Mutational analysis of a minibinder against a YbjN domain-containing protein

The starting design is a 63-residue minibinder that lays one of its β-strands along a strand of its target, a YbjN domain-containing protein from Corynebacterium.

Target sequence: MNDLDRISGISGSVPIAILEPLSRRRVMETLERLGFAYRVDREAEVSTEWEHATYWFSIAGKDNNVLSVTGYWNGWIPAEYREGLLEDCNRWNRDHYMPKAHLDVDSDGDQHILVEHAVGYEFGVTDEQLYQHIGVTINPGNVFFDELSETYPGWVR

Starting design: MIKNKISIYRKDKDTGKLVKIFDLDKPNLKAYRDGDKFFVEDLDEDIIYVYPLSKYKVEYDLQ

Backbone model:
Amino acid sequence: MNDLDRISGISGSVPIAILEPLSRRRVMETLERLGFAYRVDREAEVSTEWEHATYWFSIAGKDNNVLSVTGYWNGWIPAEYREGLLEDCNRWNRDHYMPKAHLDVDSDGDQHILVEHAVGYEFGVTDEQLYQHIGVTINPGNVFFDELSETYPGWVR
Amino acid sequence: MIKNKISIYRKDKDTGKLVKIFDLDKPNLKAYRDGDKFFVEDLDEDIIYVYPLSKYKVEYDLQ
């Protein structure tokens, strides 16, 4: 909270937090508050690396108001395991509100396991909401990827 | 002075011990502290790494 000029609450309610536009800067500040190291590359893309996964922060949509946090498993799995992987993702999704787990097949036919949580912030976002969004993607995402790496150790990079 | 060798450690949540997560031994690095964060710039790749000091420890050797 800066000062009284930034505090809302004159209109008969006392908001706990302030809605402000989504931005890459606020994502980076949130990563810092979570205690997560990150990198910014020459294209200004922000990512954070963990033992079994890398997470990327995409800002898209109309007026740059959609935050998508996408984590990619470092492992690689041959196509004959597809049914088992789909069941792993489906089981995770059945048991968890977020992040959602997906099997994605790229243009080369390679299978990629990812988790994603995307939210539109058309009317702005609080610092607490960003903290929640990033935290509920990465912390349980790491659990999912740790479990995958234990299940398929021969395919971990 | 630019450091030749930088080692980054993270405090393990379960054990409390510092675990080395990154070593960087190359020329053309810029490393500095700014407040509660430590920055490592790879000048060759134009990559900036940011480490919150609440969770990370940085060690480096002078030439």

The binder's fifth strand runs antiparallel to the target's, with backbone hydrogen bonds joining binder Asp46, Ile48 and Val50 to target Arg42, Val40 and Tyr38, respectively. At one end, binder Asp44 and Glu45 form a loop that also bonds to Arg42. At the other, binder Pro52, Lys55 and Tyr56 gather around the target loop from Gly35 to Ala37, while binder Lys37 makes a salt bridge with Glu32 of a target helix.

All structures and effects on binding described here come from computation, and none from measurement. Each trial mutates the template, meaning the best design up to that point, and is compared with it.

1. Mutating Lys37 to Tyr and Tyr56 to Ile is computed to be strongly unfavorable. Tyr37 still lies against target Glu32, but exchanges the salt bridge for a hydrogen bond to its backbone. Ile56 has no lasting contact, whereas the tyrosine touched target Ala37 and bonded to its backbone. Binder Pro52 also lifts off target Gly35 and Phe36, and binder Lys55 trades its packing on Gly35 for a hydrogen bond. The hold on this loop appears to loosen, though neither mutation can be blamed separately.

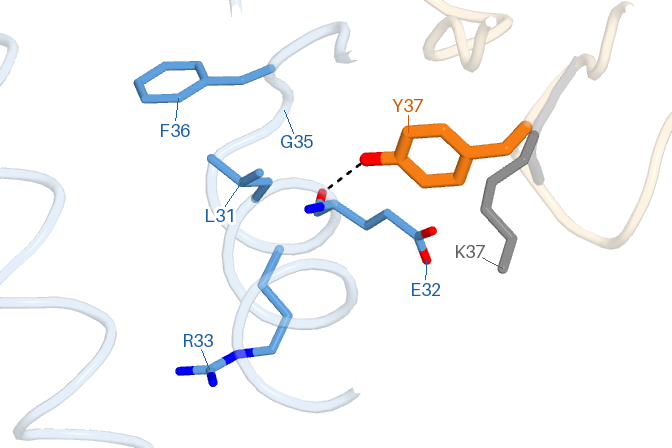
Binder Lys37 to Tyr near target Glu32, Arg33 and Gly35, with the old side chain in gray, the new one in orange and target residues in blue. Throughout, dashed lines are the polar contacts of just the one model drawn; some don't hold up in repeat predictions, and the text doesn't count them.

2. With Tyr56 to Arg alone, the design is predicted to bind more weakly. Arginine bonds to the backbone of target Gly35, but both of the tyrosine's interactions with Ala37 disappear, as does the packing of binder Pro52 on that residue. A flexible, charged chain probably cannot replace a flat ring that covers the small alanine while presenting a hydroxyl to the backbone.

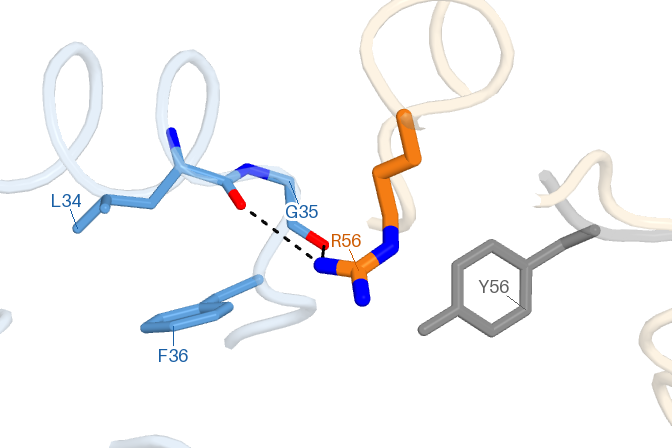
Binder Tyr56 to Arg beside target Leu34, Gly35 and Phe36, with the old binder superimposed on the new pose.

3. Lys37 to Val with Pro52 to Ile leaves the prediction about level, and the template is retained. Val37 touches target Glu32 without a salt bridge. Ile52 keeps the proline's contacts with Glu32 and Gly35 but not those with Phe36 and Ala37, and binder Tyr56 loses its hydrogen bond. The contacts do not explain why these losses cost so little, but neither the salt bridge nor that hydrogen bond seems indispensable.

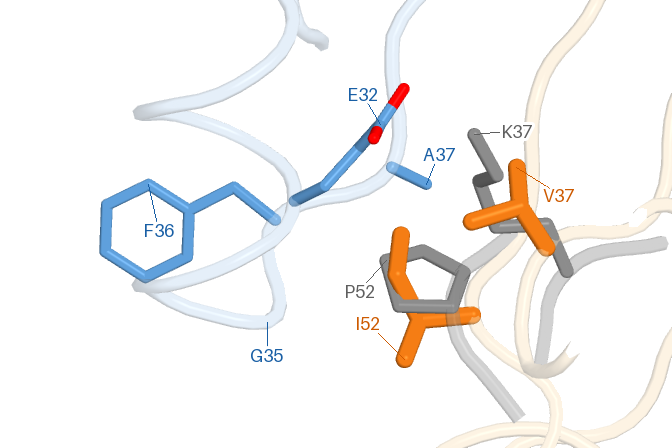
Binder Pro52 to Ile and Lys37 to Val, with target Glu32, Gly35, Phe36 and Ala37.

4. Ile47 to Val is computed to be neutral. The shorter side chain rests on target Arg39 and Asp41 just as isoleucine does. Both residues are β-branched and well suited to a strand, and the extra carbon of isoleucine apparently adds little against these charged neighbors.

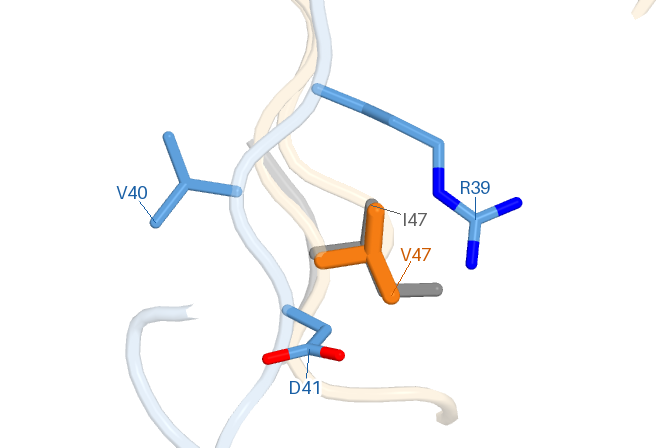
Binder Ile47 to Val against target Arg39, Val40 and Asp41.

5. Changing Asn28 to Gly and Ile48 to Glu makes no appreciable difference to predicted binding. Position 28 lies in a binder loop and has no persistent target contact in either form. Glu48 preserves the backbone pairing with target Val40. Because that bond uses main-chain atoms, it can plausibly survive even the replacement of a hydrophobic side chain by an acidic one.

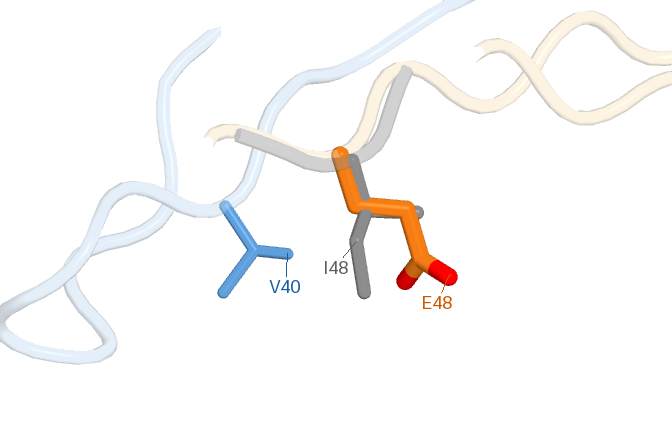
Binder Ile48 to Glu opposite target Val40.

6. Val50 to Ser comes out far behind in the prediction. In the template, valine both pairs with the backbone of target Tyr38 and packs against that residue. With serine, the binder can no longer be placed on the target with confidence, so no new contacts can be described. A small polar side chain offers less nonpolar surface and a weaker preference for strand geometry, either of which could undermine the pairing.

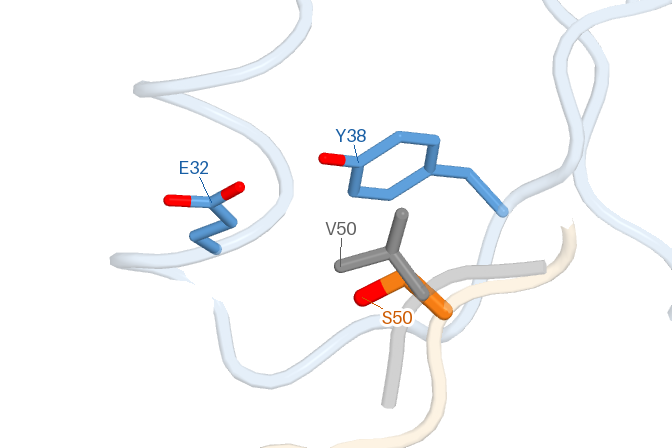
Binder Val50 to Ser, with target Glu32 and Tyr38.

7. Glu45 to Asp combined with Ile48 to Thr is predicted to bind about as well as the template. Asp45 maintains the backbone hydrogen bond to target Arg42, and Thr48 stays paired with target Val40, although binder Asp44 loses its bond to Arg42. Position 48 again seems to contribute mainly through its backbone.

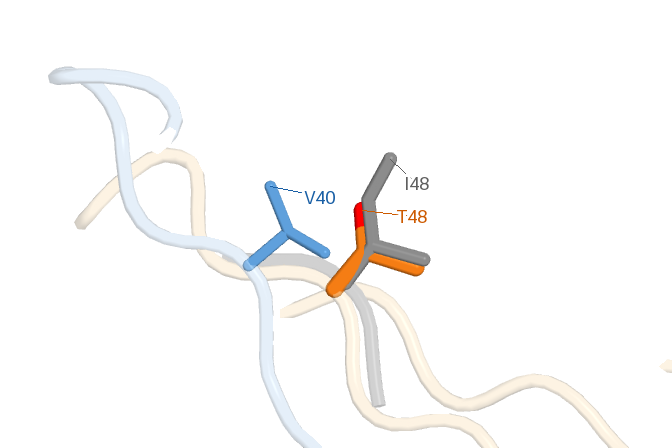
Binder Ile48 to Thr opposite target Val40.

8. When Ile47 to Met accompanies Tyr56 to Leu, the design is predicted to bind much more weakly. Methionine retains the contacts with target Arg39 and Asp41, but leucine makes neither of the tyrosine's interactions with target Ala37. Binder Asp44 also releases Arg42. The mutations are not separated here, although the pattern of trials 1 and 2 points toward position 56, where an aliphatic side chain again fails to engage the target.

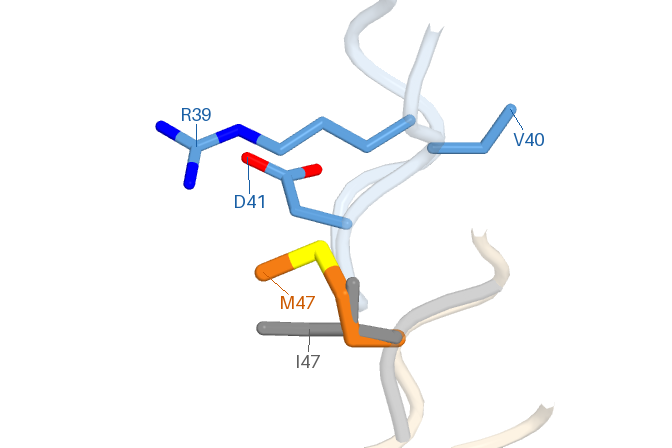
Binder Ile47 to Met against target Arg39, Val40 and Asp41.

9. The computed effect of Ile47 to Thr is negligible. Threonine keeps the branched shape and the packing on target Arg39 and Asp41 while introducing a hydroxyl. This patch is itself polar, which may explain why it does not demand a purely hydrophobic partner.

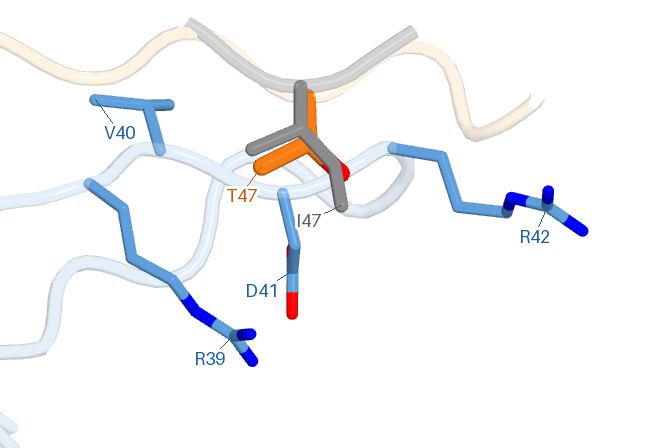
Binder Ile47 to Thr beside the target segment from Arg39 to Arg42.

10. Lys13 to Ser together with Asp46 to Glu comes out ahead in the prediction, and the pair enters the template. Position 13, in a binder loop, makes no stable target contact before or after. Glu46 preserves the aspartate's backbone pairing and packing with target Arg42 and adds a salt bridge to it, while binder Asp44 gives up its hydrogen bond there. An extra methylene plausibly brings the carboxylate within reach of the arginine's positive charge, although a contribution from Ser13 cannot be excluded.

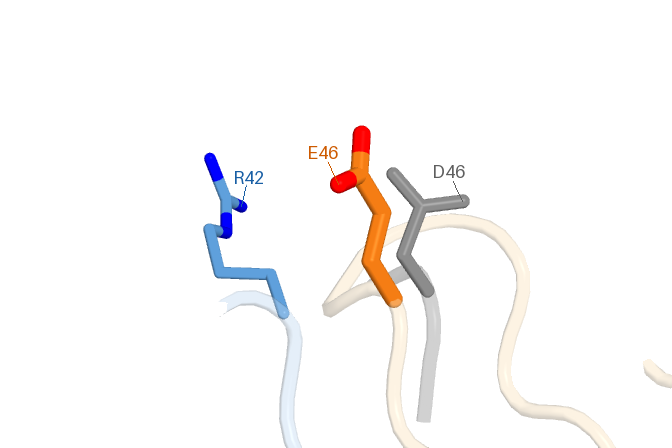
Binder Asp46 to Glu next to target Arg42.

11. The combination of Ile47 to Gly and Pro52 to Asn is computed to be unfavorable. Gly47 only grazes target Val40 and Asp41, and Asn52 scarcely reaches Gly35, where proline lay against the whole loop from Gly35 to Ala37. Binder Lys37 stops packing on Glu32, and Glu46 loses its pairing and packing with Arg42. New contacts, from binder Arg10 to the Gly35 backbone and from binder Ile21 to target Glu49 and Trp50, suggest a shifted pose. Glycine's flexibility and the loss of the proline ring could each unsettle the strand.

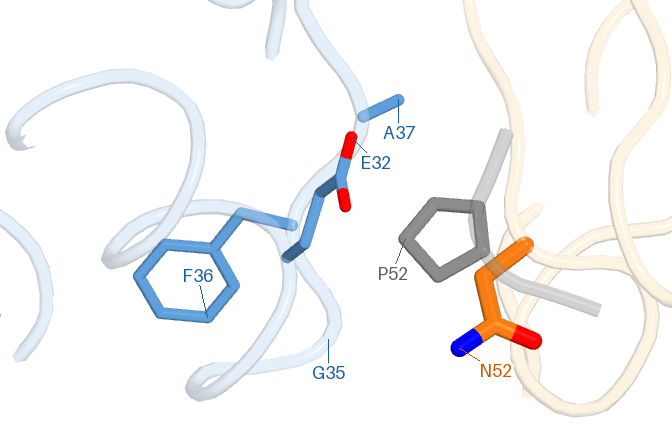
Binder Pro52 to Asn, with target Glu32, Gly35, Phe36 and Ala37.

12. Asp44 to Pro with Glu45 to Asp neither gains nor loses in the prediction. In the current template both loop residues only brush target Arg42. Pro44 remains marginal, whereas Asp45 makes a backbone hydrogen bond to the arginine. Such bonds come and go without tracking the outcome, suggesting that this loop is peripheral to the interface.

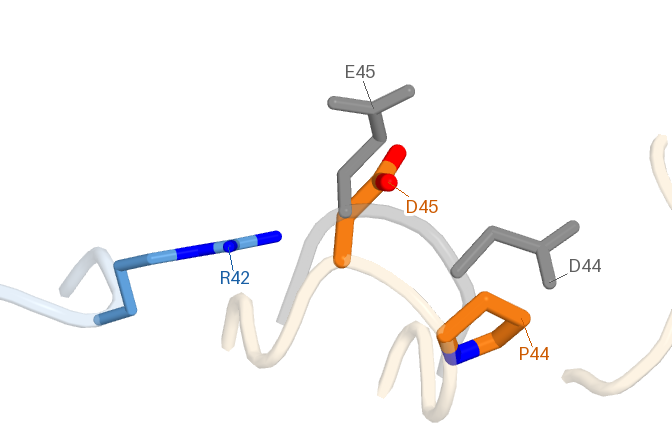
Binder Glu45 to Asp and Asp44 to Pro near target Arg42.

13. Val50 to Leu is predicted to weaken binding. Leucine retains both the pairing and the packing with target Tyr38 and reaches further, to Glu32, so no lost contact accounts for the result. It may be too long for the site or, lacking valine's β-branch, support the strand less well. An additional contact is not necessarily a benefit.

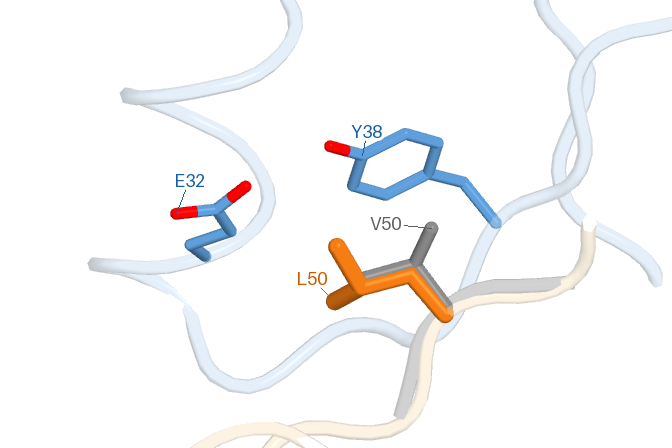
Binder Val50 to Leu, with target Glu32 and Tyr38.

14. Introducing Glu45 to Tyr and Ile47 to His leaves computed binding essentially unchanged. Tyr45 forms a backbone hydrogen bond to target Arg42, which the glutamate hardly touched, and His47 lies on Arg39 and Asp41 as isoleucine did. That both positions accept rings suggests that neither occupies a tight pocket.

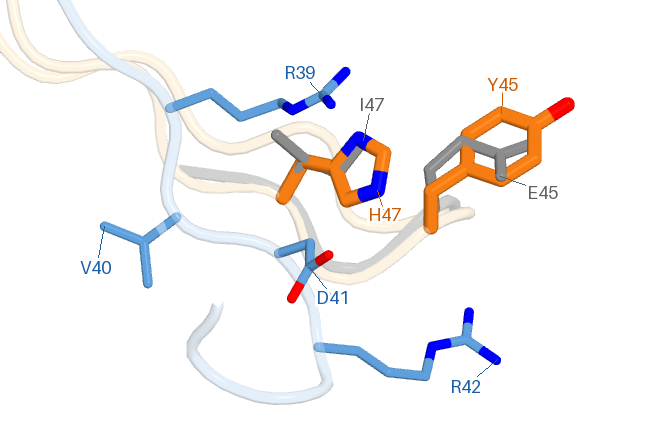
Binder Ile47 to His and Glu45 to Tyr along the target segment from Arg39 to Arg42.

15. The design carrying Ile47 to Val and Val50 to Ala falls behind in the prediction. Val47 still meets target Arg39 and Asp41, and Ala50 still pairs with and touches Tyr38. Since Val47 was neutral on the earlier template in trial 4, alanine is the likelier cause. It presumably covers less of Tyr38 and, like serine and leucine, lacks the β-branch that favors an extended backbone.

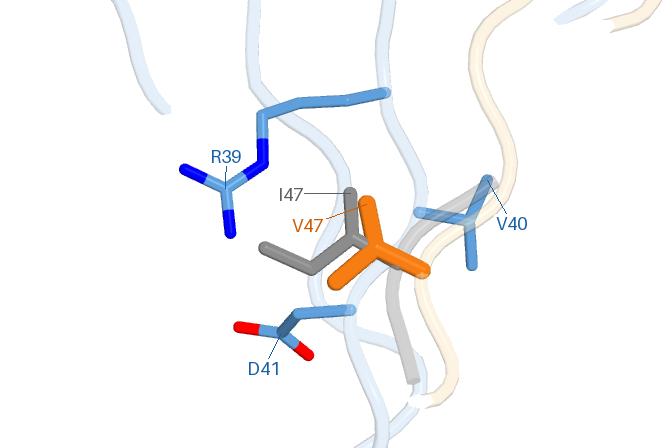
Binder Ile47 to Val beside target Arg39, Val40 and Asp41.

16. With Phe22 to Lys, the design is predicted to bind more tightly, and it becomes the template. The phenylalanine, on the binder's second strand, has no consistent contact with the target. Lysine forms a salt bridge with target Glu49, outside the paired strands. As this is the only mutation, the gain belongs to it, most likely because a long, positively charged side chain reaches an acidic group that the ring could not use.

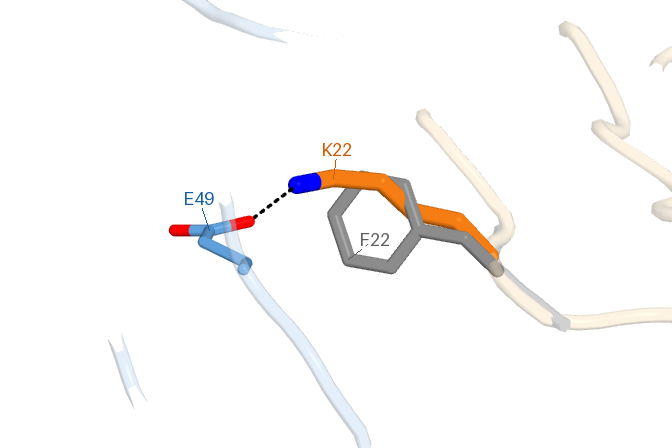
Binder Phe22 to Lys and target Glu49.

17. Ile8 to Val with Lys55 to Asn is computed to be favorable, and both mutations are carried forward. Position 8, on the binder's first strand, stays clear of the target in both designs. Lys55 merely rested on target Gly35, whereas Asn55 makes a hydrogen bond to its backbone. Glycine leaves its main chain accessible, so a short amide is a reasonable partner. That bond is the most visible explanation, but Val8 could also act through the binder's fold.

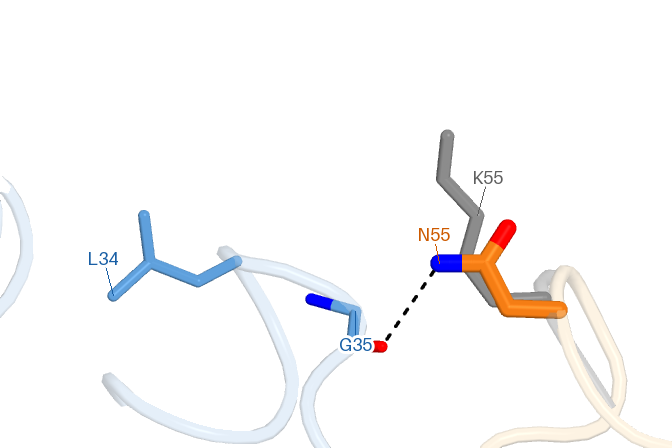
Binder Lys55 to Asn beside target Leu34 and Gly35.

18. Ile6 to Val and Tyr51 to Phe together come out level in the prediction and are not adopted. Neither residue at position 6 engages the target steadily. Phe51 packs on target Ala37 as the tyrosine does, implying that the ring provides this contact and the hydroxyl is dispensable.

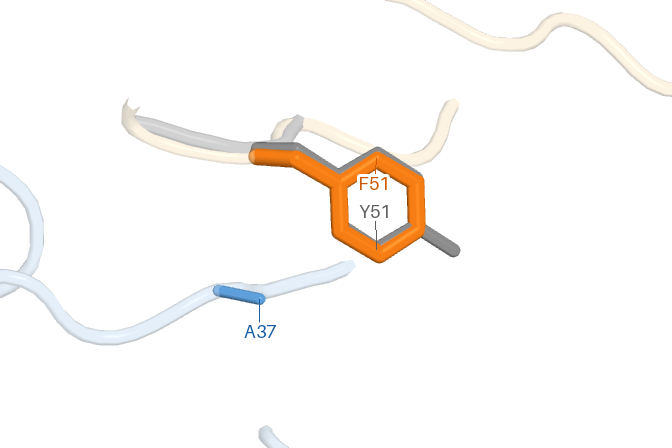
Binder Tyr51 to Phe against target Ala37.

The best design overall is the template from trial 17, which carries Ile8 to Val, Lys13 to Ser, Phe22 to Lys, Asp46 to Glu and Lys55 to Asn. It comes out far ahead of the starting design in the prediction, and its interface is modelled with confidence.

Final design: MIKNKISVYRKDSDTGKLVKIKDLDKPNLKAYRDGDKFFVEDLDEEIIYVYPLSNYKVEYDLQ

The original strand pairing persists, supplemented by the Lys22 salt bridge, the Asn55 hydrogen bond and packing of binder Arg10 on target Trp50. Glu46 still pairs with and lies against target Arg42, but the salt bridge of trial 10 is not seen in the final model.

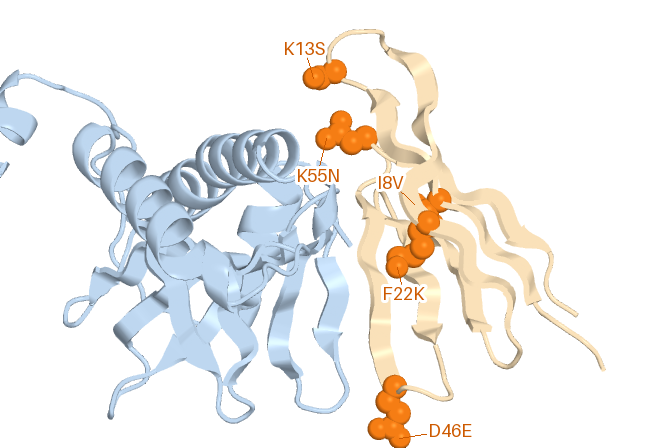
The final complex, with the target in pale blue, the binder in pale orange and side chains that differ from the starting design as orange spheres.

For this target, the predictions favor a binder strand that pairs through positions 46, 48 and 50 with the backbone of target Arg42, Val40 and Tyr38. Within that strand they favor the compact, branched valine at binder position 50 over serine, alanine or leucine. At position 56 they favor tyrosine against target Ala37, since every design with an aliphatic or basic replacement falls behind. Around this core, they favor lysine at binder position 22 facing target Glu49 and, on the evidence of paired mutations, glutamate at 46 beside Arg42 and asparagine at 55 beside the Gly35 backbone. Binder positions 44, 45, 47 and 48 accept varied side chains, and either tyrosine or phenylalanine serves at 51. Position 52 appears to accept proline or isoleucine, but the predictions disfavor asparagine there combined with glycine at 47, which strips packing from both ends of the paired strand.